A patch of protein surface that mixes greasy side chains, charges and exposed backbone asks several things of an antibody at once. It has to cover the hydrocarbon while giving polar groups something to replace the water they lose. Here that patch is formed by loops and a helix on the C-type lectin domain of rat C-type lectin domain family 2 member D5. All structures and binding outcomes below are computed predictions, not measurements.

The target: VGNKCFYFNEIPSNWTLSQTLCKEQGAELARFDTEEELNFLRRYKGSSGYWFGLHRESSAHPWKWTDNTEYNNSVSIGGDEKHGFLSDNGFSSGRGYIVRKSICRKPNSY

The starting antibody Fv: VH: QVQLQESGPGLVKPSETLSLTCTVSGYSIANLSYWNWIRQPFGKGLEWMGYILTKSVTEFNPSLKNRVTISRDTSKNQFSLKLSSVTAADTAVYYCARMDYGSEDNYWGQGTTVTVSS VL: DIQMTQSPSSLSASVGDRVTITCRASQDLEKQLNWYQQKPGKAPKLLIYYTDKLVSGVPSRFSGSGSGTDYTFTISSLQPEDIATYFCQQYATQLLTFGGGTKLEIK

HC and LC mark the antibody's heavy and light chains, each numbered sequentially rather than by an antibody scheme. Every round is compared with the baseline, the best design so far.

## Round 1: HC position 53

HC L53Q may make the binder less potent than the baseline, by prediction. In CDR-H2, HC Leu53 rests against Leu17 and Leu21 on the target's helix. Glutamine yields no reliable pose, but a polar amide is plausibly a poor partner for two leucines.

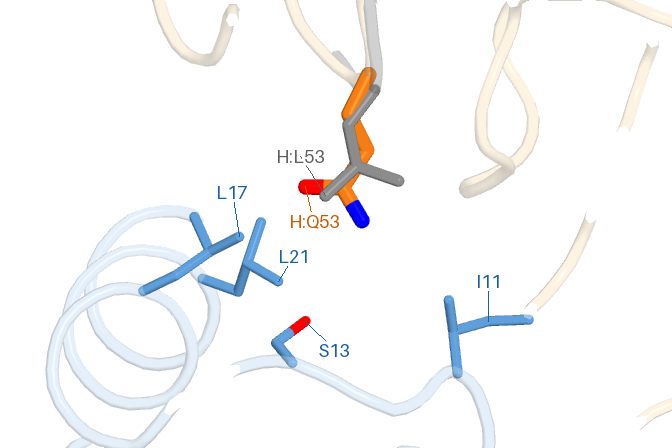
HC L53Q near target Ile11, Leu17 and Leu21, with the old side chain gray, the new one orange and target residues blue. Each close-up shows one of several predicted models, with close polar atoms joined by dashes; the text counts only contacts that most of the models share.

## Round 2: LC position 30

Taken on its own, LC E30Q appears binding-neutral in the model, so the baseline stands. LC Glu30, in CDR-L1, forms salt bridges with target Arg95 and Arg100 and leans on Ile98. Glutamine offers just a hydrogen bond to Arg100, and LC Asp28 also loses its bridge to Arg95. These charge pairs seem to add little, perhaps because water competes for them.

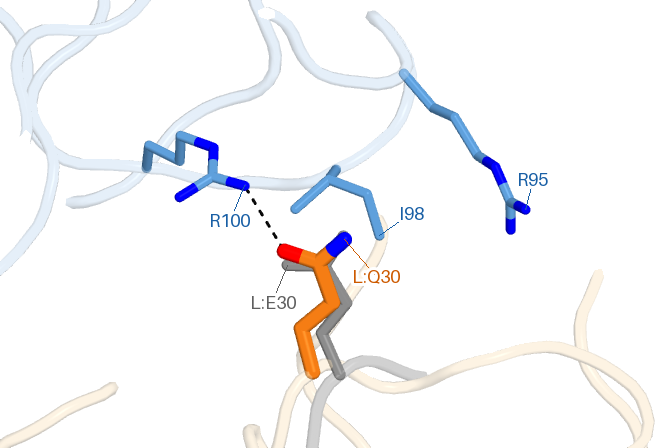
LC E30Q with target Arg95, Ile98 and Arg100.

## Round 3: LC position 93

Once LC T93E is made, the predicted interaction is strengthened, giving a new baseline. The CDR-L3 threonine sits against target Tyr97, whereas glutamate only grazes Tyr97 and Val99. The benefit may be indirect: HC Tyr101 now meets target Pro12 and Val99, and LC Gln94 also reaches Val99.

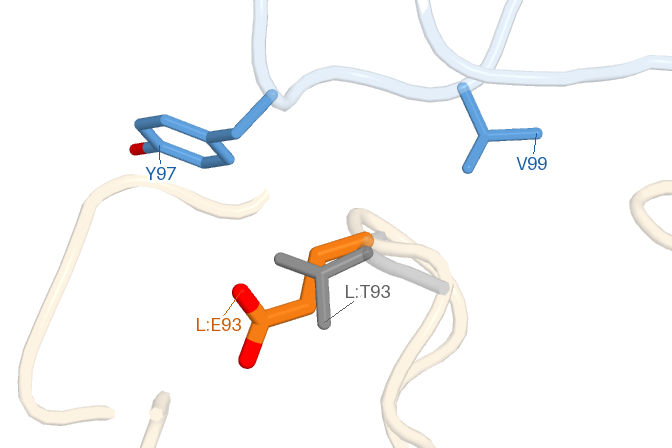
LC T93E with target Tyr97 and Val99.

## Round 4: HC position 34

For HC Y34F, predicted binding worsens sharply. HC Tyr34, in CDR-H1, covers target Ile11 and hydrogen-bonds to the backbone of Pro12. Phenylalanine keeps the ring but lacks the hydroxyl, and no trustworthy pose emerges. That suggests the hydrogen bond is an anchor.

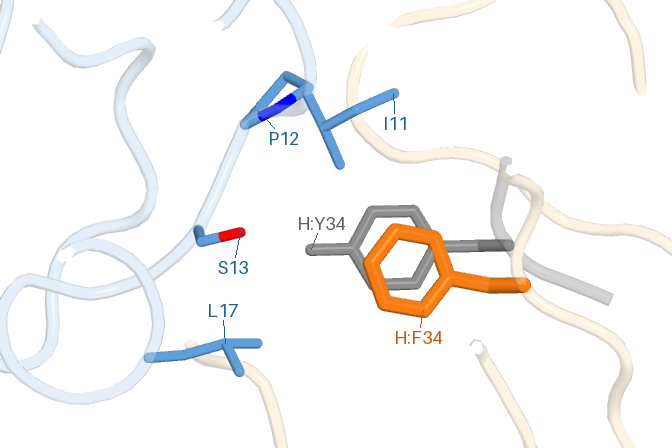
HC Y34F with target Ile11, Pro12 and Ser13.

## Round 5: LC position 28

LC D28F is predicted to bind more tightly, and it joins the baseline. The CDR-L1 aspartate's salt bridge to target Arg95 gives way to a ring lying against that arginine, plus a hydrogen bond from the residue's backbone to target Tyr97. LC Gln27 loses its own bond to Tyr97. Arginine's flat, extended side chain suits aromatic packing, which may be worth more here than charge pairing.

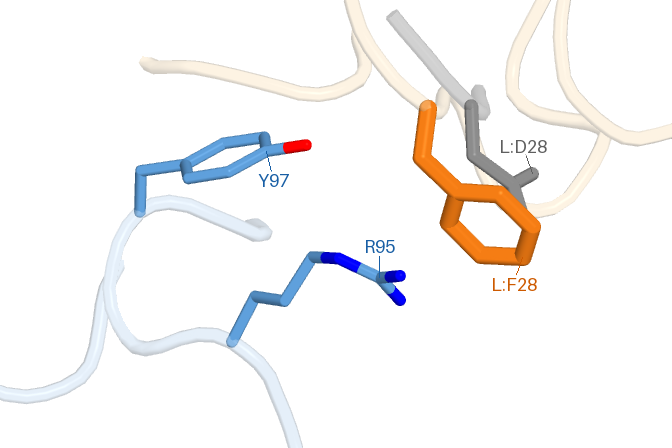
LC D28F with target Arg95 and Tyr97.

## Round 6: LC positions 32 and 51

Checked in silico, LC Q32Y with LC T51A looks like a downgrade. LC Gln32, in CDR-L1, hydrogen-bonds to the backbone of target Val99; tyrosine trades that for contact with Ile98. Neither residue at LC 51, in CDR-L2, steadily touches the target. The lost bond is the likelier cause, though the substitutions are not separated.

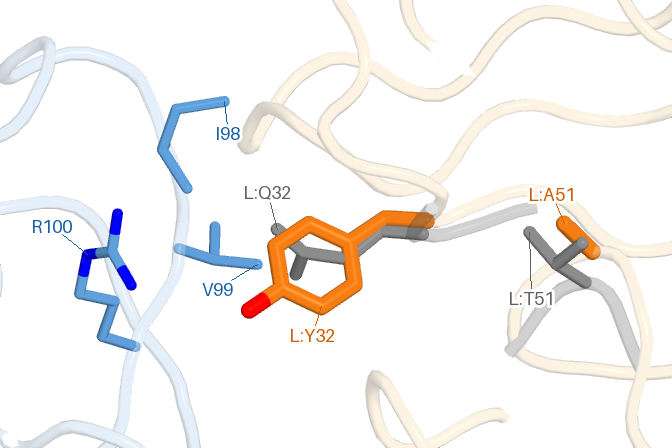
LC Q32Y and LC T51A with target Ile98, Val99 and Arg100.

## Round 7: HC position 32

HC L32R may leave predicted potency about equal to the baseline's, and it is not kept. The CDR-H1 leucine touches target Ile11, while arginine instead forms a salt bridge with Glu24 on the helix. The two contacts seem to be a fair exchange.

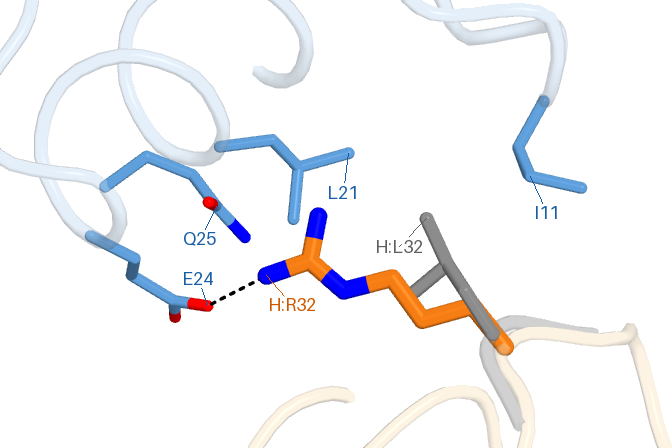
HC L32R with target Ile11 and Glu24.

## Round 8: LC position 32

By itself, LC Q32R appears neutral for predicted binding, and glutamine stays. Arginine preserves the hydrogen bond to target Val99's backbone and adds packing on Ile98. It also brings positive charge near target Arg100, which may cancel the gain.

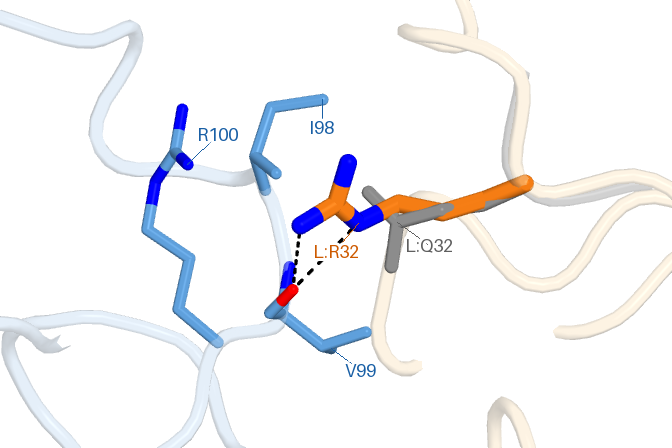
LC Q32R with target Ile98, Val99 and Arg100.

## Round 9: HC position 34 and LC position 92

With HC Y34R and LC A92S made, the modelled interaction is preserved, and the baseline is unchanged. Arginine gives up target Ile11, which HC Leu53 picks up, but still bonds to Pro12's backbone and adds a bond to Ser13. In CDR-L3, serine keeps alanine's backbone-to-backbone bond with target Val99. Set beside round 4, this suggests HC 34 needs a hydrogen-bond donor more than a ring.

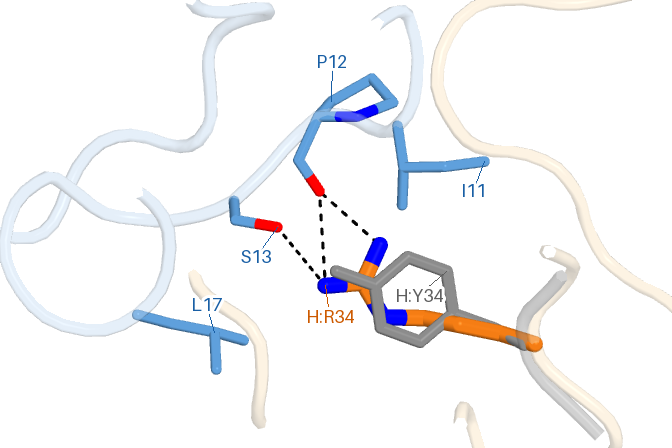
HC Y34R with target Ile11, Pro12 and Ser13.

## Round 10: HC position 59 and LC position 28

Next come HC E59D and LC F28D, and predicted binding worsens. HC 59, in CDR-H2, makes no lasting target contact either way. LC Asp28 restores the salt bridge to target Arg95 but loses the backbone bond to Tyr97, while LC Glu30 regains Arg95 and LC Gln27 regains Tyr97. This agrees with round 5's preference for the ring, although the HC substitution may contribute.

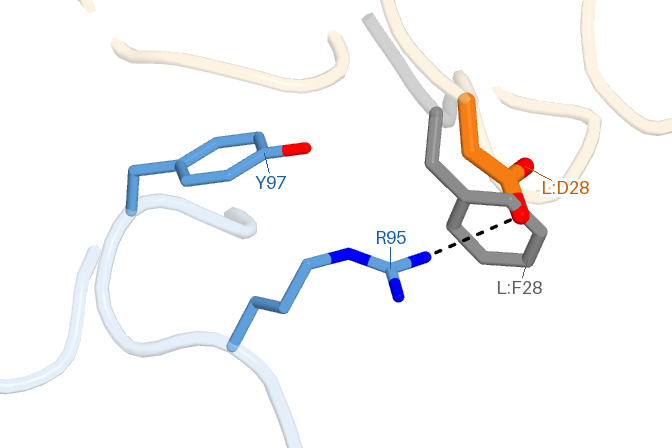
LC F28D with target Arg95 and Tyr97.

## Round 11: LC position 94

LC Q94T is predicted to bind far more loosely than the baseline. From CDR-L3, glutamine nestles against target Ser13, Asn14 and Val99 and hydrogen-bonds to Asn14's backbone. Threonine merely brushes Val99. It is polar too, but probably too short to reach.

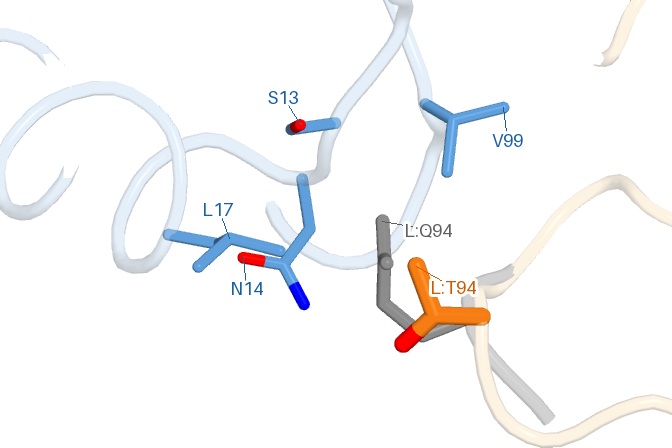
LC Q94T with target Ser13, Asn14 and Val99.

## Round 12: LC positions 28 and 30

In silico, LC F28L with LC E30G looks like a major downgrade. Leucine only skims target Arg95, Tyr97 and Ile98, without phenylalanine's packing or backbone bond. Glycine abandons glutamate's contacts with Ile98 and Arg100. CDR-L1 loses much of its grip, and either substitution could be responsible.

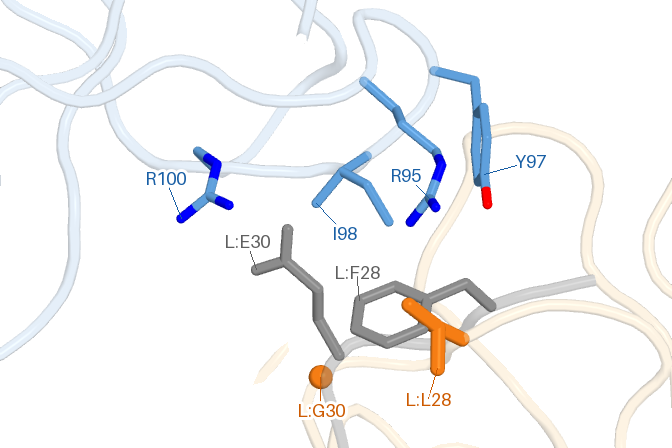
LC F28L and LC E30G with target Arg95, Tyr97, Ile98 and Arg100.

## Round 13: HC position 53 and LC position 29

HC L53Y with LC L29I may render the binder much less potent, according to the model. Tyrosine keeps leucine's contact with target Leu21 and extends to Ile11, which HC Leu32 no longer touches. In CDR-L1, LC 29 loses its faint contact with target Ile98. The bigger ring may crowd its neighbor, or the isoleucine may disturb its loop.

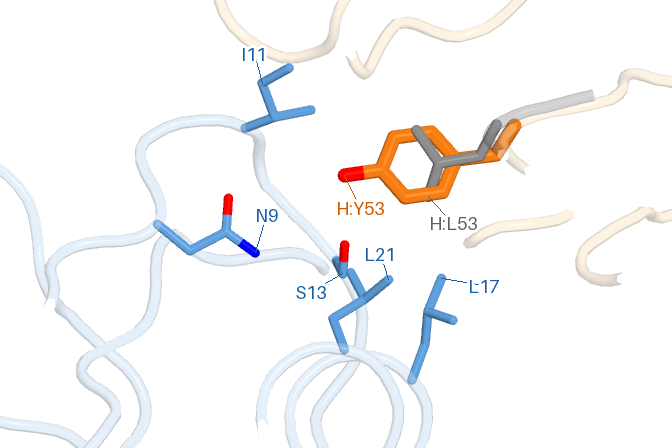
HC L53Y with target Ile11, Leu17 and Leu21.

## Round 14: HC position 51

Alone, HC Y51M appears to disfavor predicted binding. HC Tyr51, in CDR-H2, only just reaches target Leu17, and methionine makes no stable contact. Other contacts appear, including a hydrogen bond from HC Ser56 to target Glu24, so the contacts do not readily explain the loss.

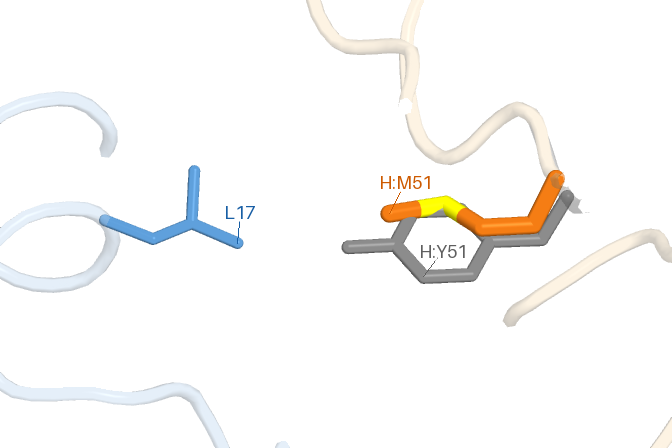
HC Y51M with target Leu17.

## Round 15: HC position 51

Once HC Y51S is made, the predicted interaction is undermined. Serine also misses target Leu17, though LC Gln94 now reaches it. Since both a greasy and a small polar replacement fare worse, the tyrosine may support the shape of the binding surface.

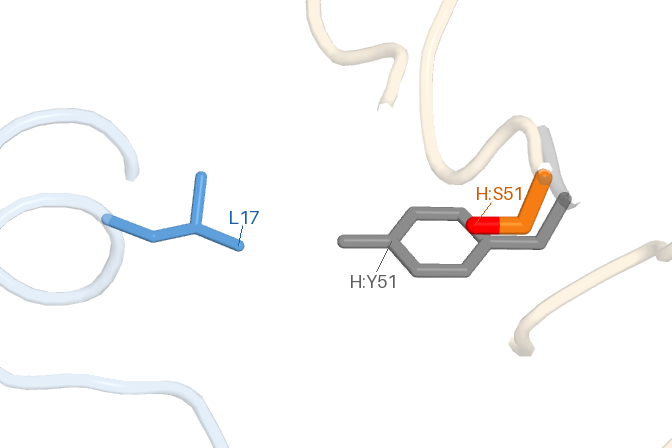
HC Y51S with target Leu17.

## Round 16: HC positions 57 and 101

For HC V57I with HC Y101R, predicted binding improves, and both enter the baseline. In CDR-H2, isoleucine lies on target Leu17 as valine does. In CDR-H3, arginine takes over tyrosine's contacts with target Pro12 and Val99, while LC Gln94 lets go of Val99. A subtly better fit is possible, but the contacts single out neither substitution.

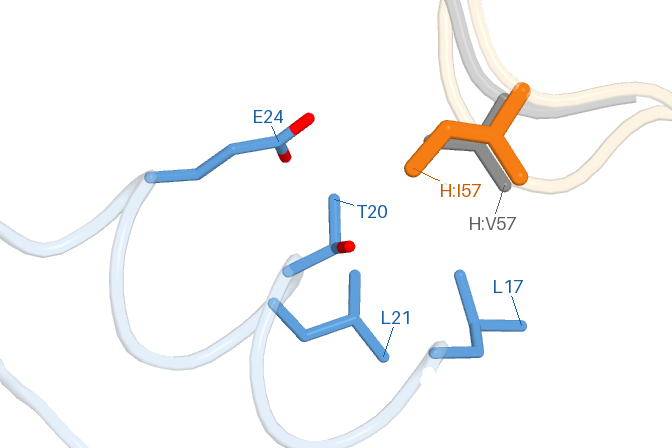
HC V57I with target Leu17, Thr20 and Leu21.

## Round 17: LC position 32

LC Q32R, tried on this baseline, is predicted to bind more tightly and is kept. As in round 8, arginine retains the bond to target Val99's backbone and adds Ile98, while sitting near Arg100. This time LC Glu30 also regains its salt bridge to target Arg95, and HC Arg101 leaves Val99. The substitution's value seems to depend on its surroundings, which now include the round 16 pair.

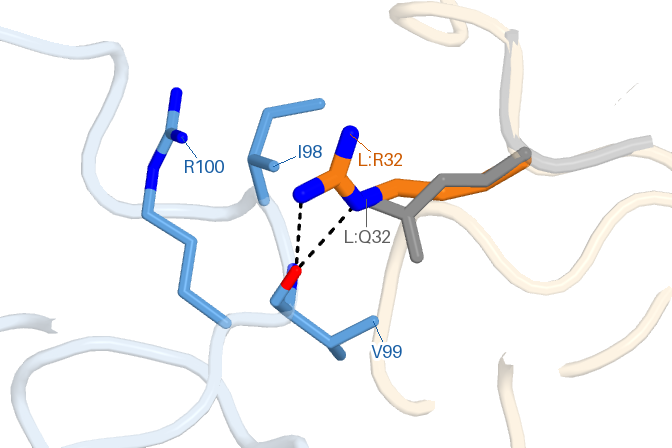
LC Q32R with target Ile98, Val99 and Arg100.

## What the target wants

The best design carries HC V57I and Y101R and LC D28F, Q32R and T93E. It is predicted to bind far better than the start, with a confidently modelled interface.

Its sequence: VH: QVQLQESGPGLVKPSETLSLTCTVSGYSIANLSYWNWIRQPFGKGLEWMGYILTKSITEFNPSLKNRVTISRDTSKNQFSLKLSSVTAADTAVYYCARMDRGSEDNYWGQGTTVTVSS VL: DIQMTQSPSSLSASVGDRVTITCRASQFLEKRLNWYQQKPGKAPKLLIYYTDKLVSGVPSRFSGSGSGTDYTFTISSLQPEDIATYFCQQYAEQLLTFGGGTKLEIK

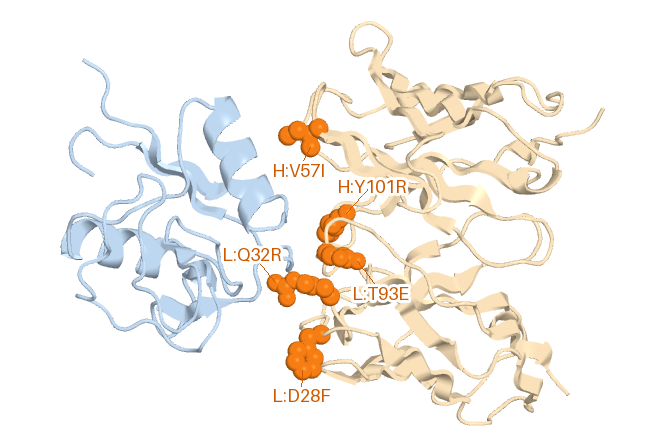
The final complex, with the target pale blue, the binder pale orange and side chains that differ from the start as orange spheres.

The predictions favor side chains that can hydrogen-bond to the target's backbone: a donor at HC 34 for Pro12, glutamine at LC 94 for Asn14, and arginine or glutamine at LC 32 for Val99, which the backbone of LC 92 also holds.

They also favor aliphatic residues against the target's helix, with leucine at HC 53 on Leu21 and isoleucine at HC 57 on Leu17, the latter tested only alongside HC Arg101. Phenylalanine at LC 28 suits target Arg95, and glutamate at LC 93 seems to help indirectly.

The models argue against removing the backbone-binding groups, making HC 53 polar, replacing HC Tyr51, or trimming LC 28 and 30 together. Salt bridges look negotiable, and gaining one is no assurance of better predicted binding.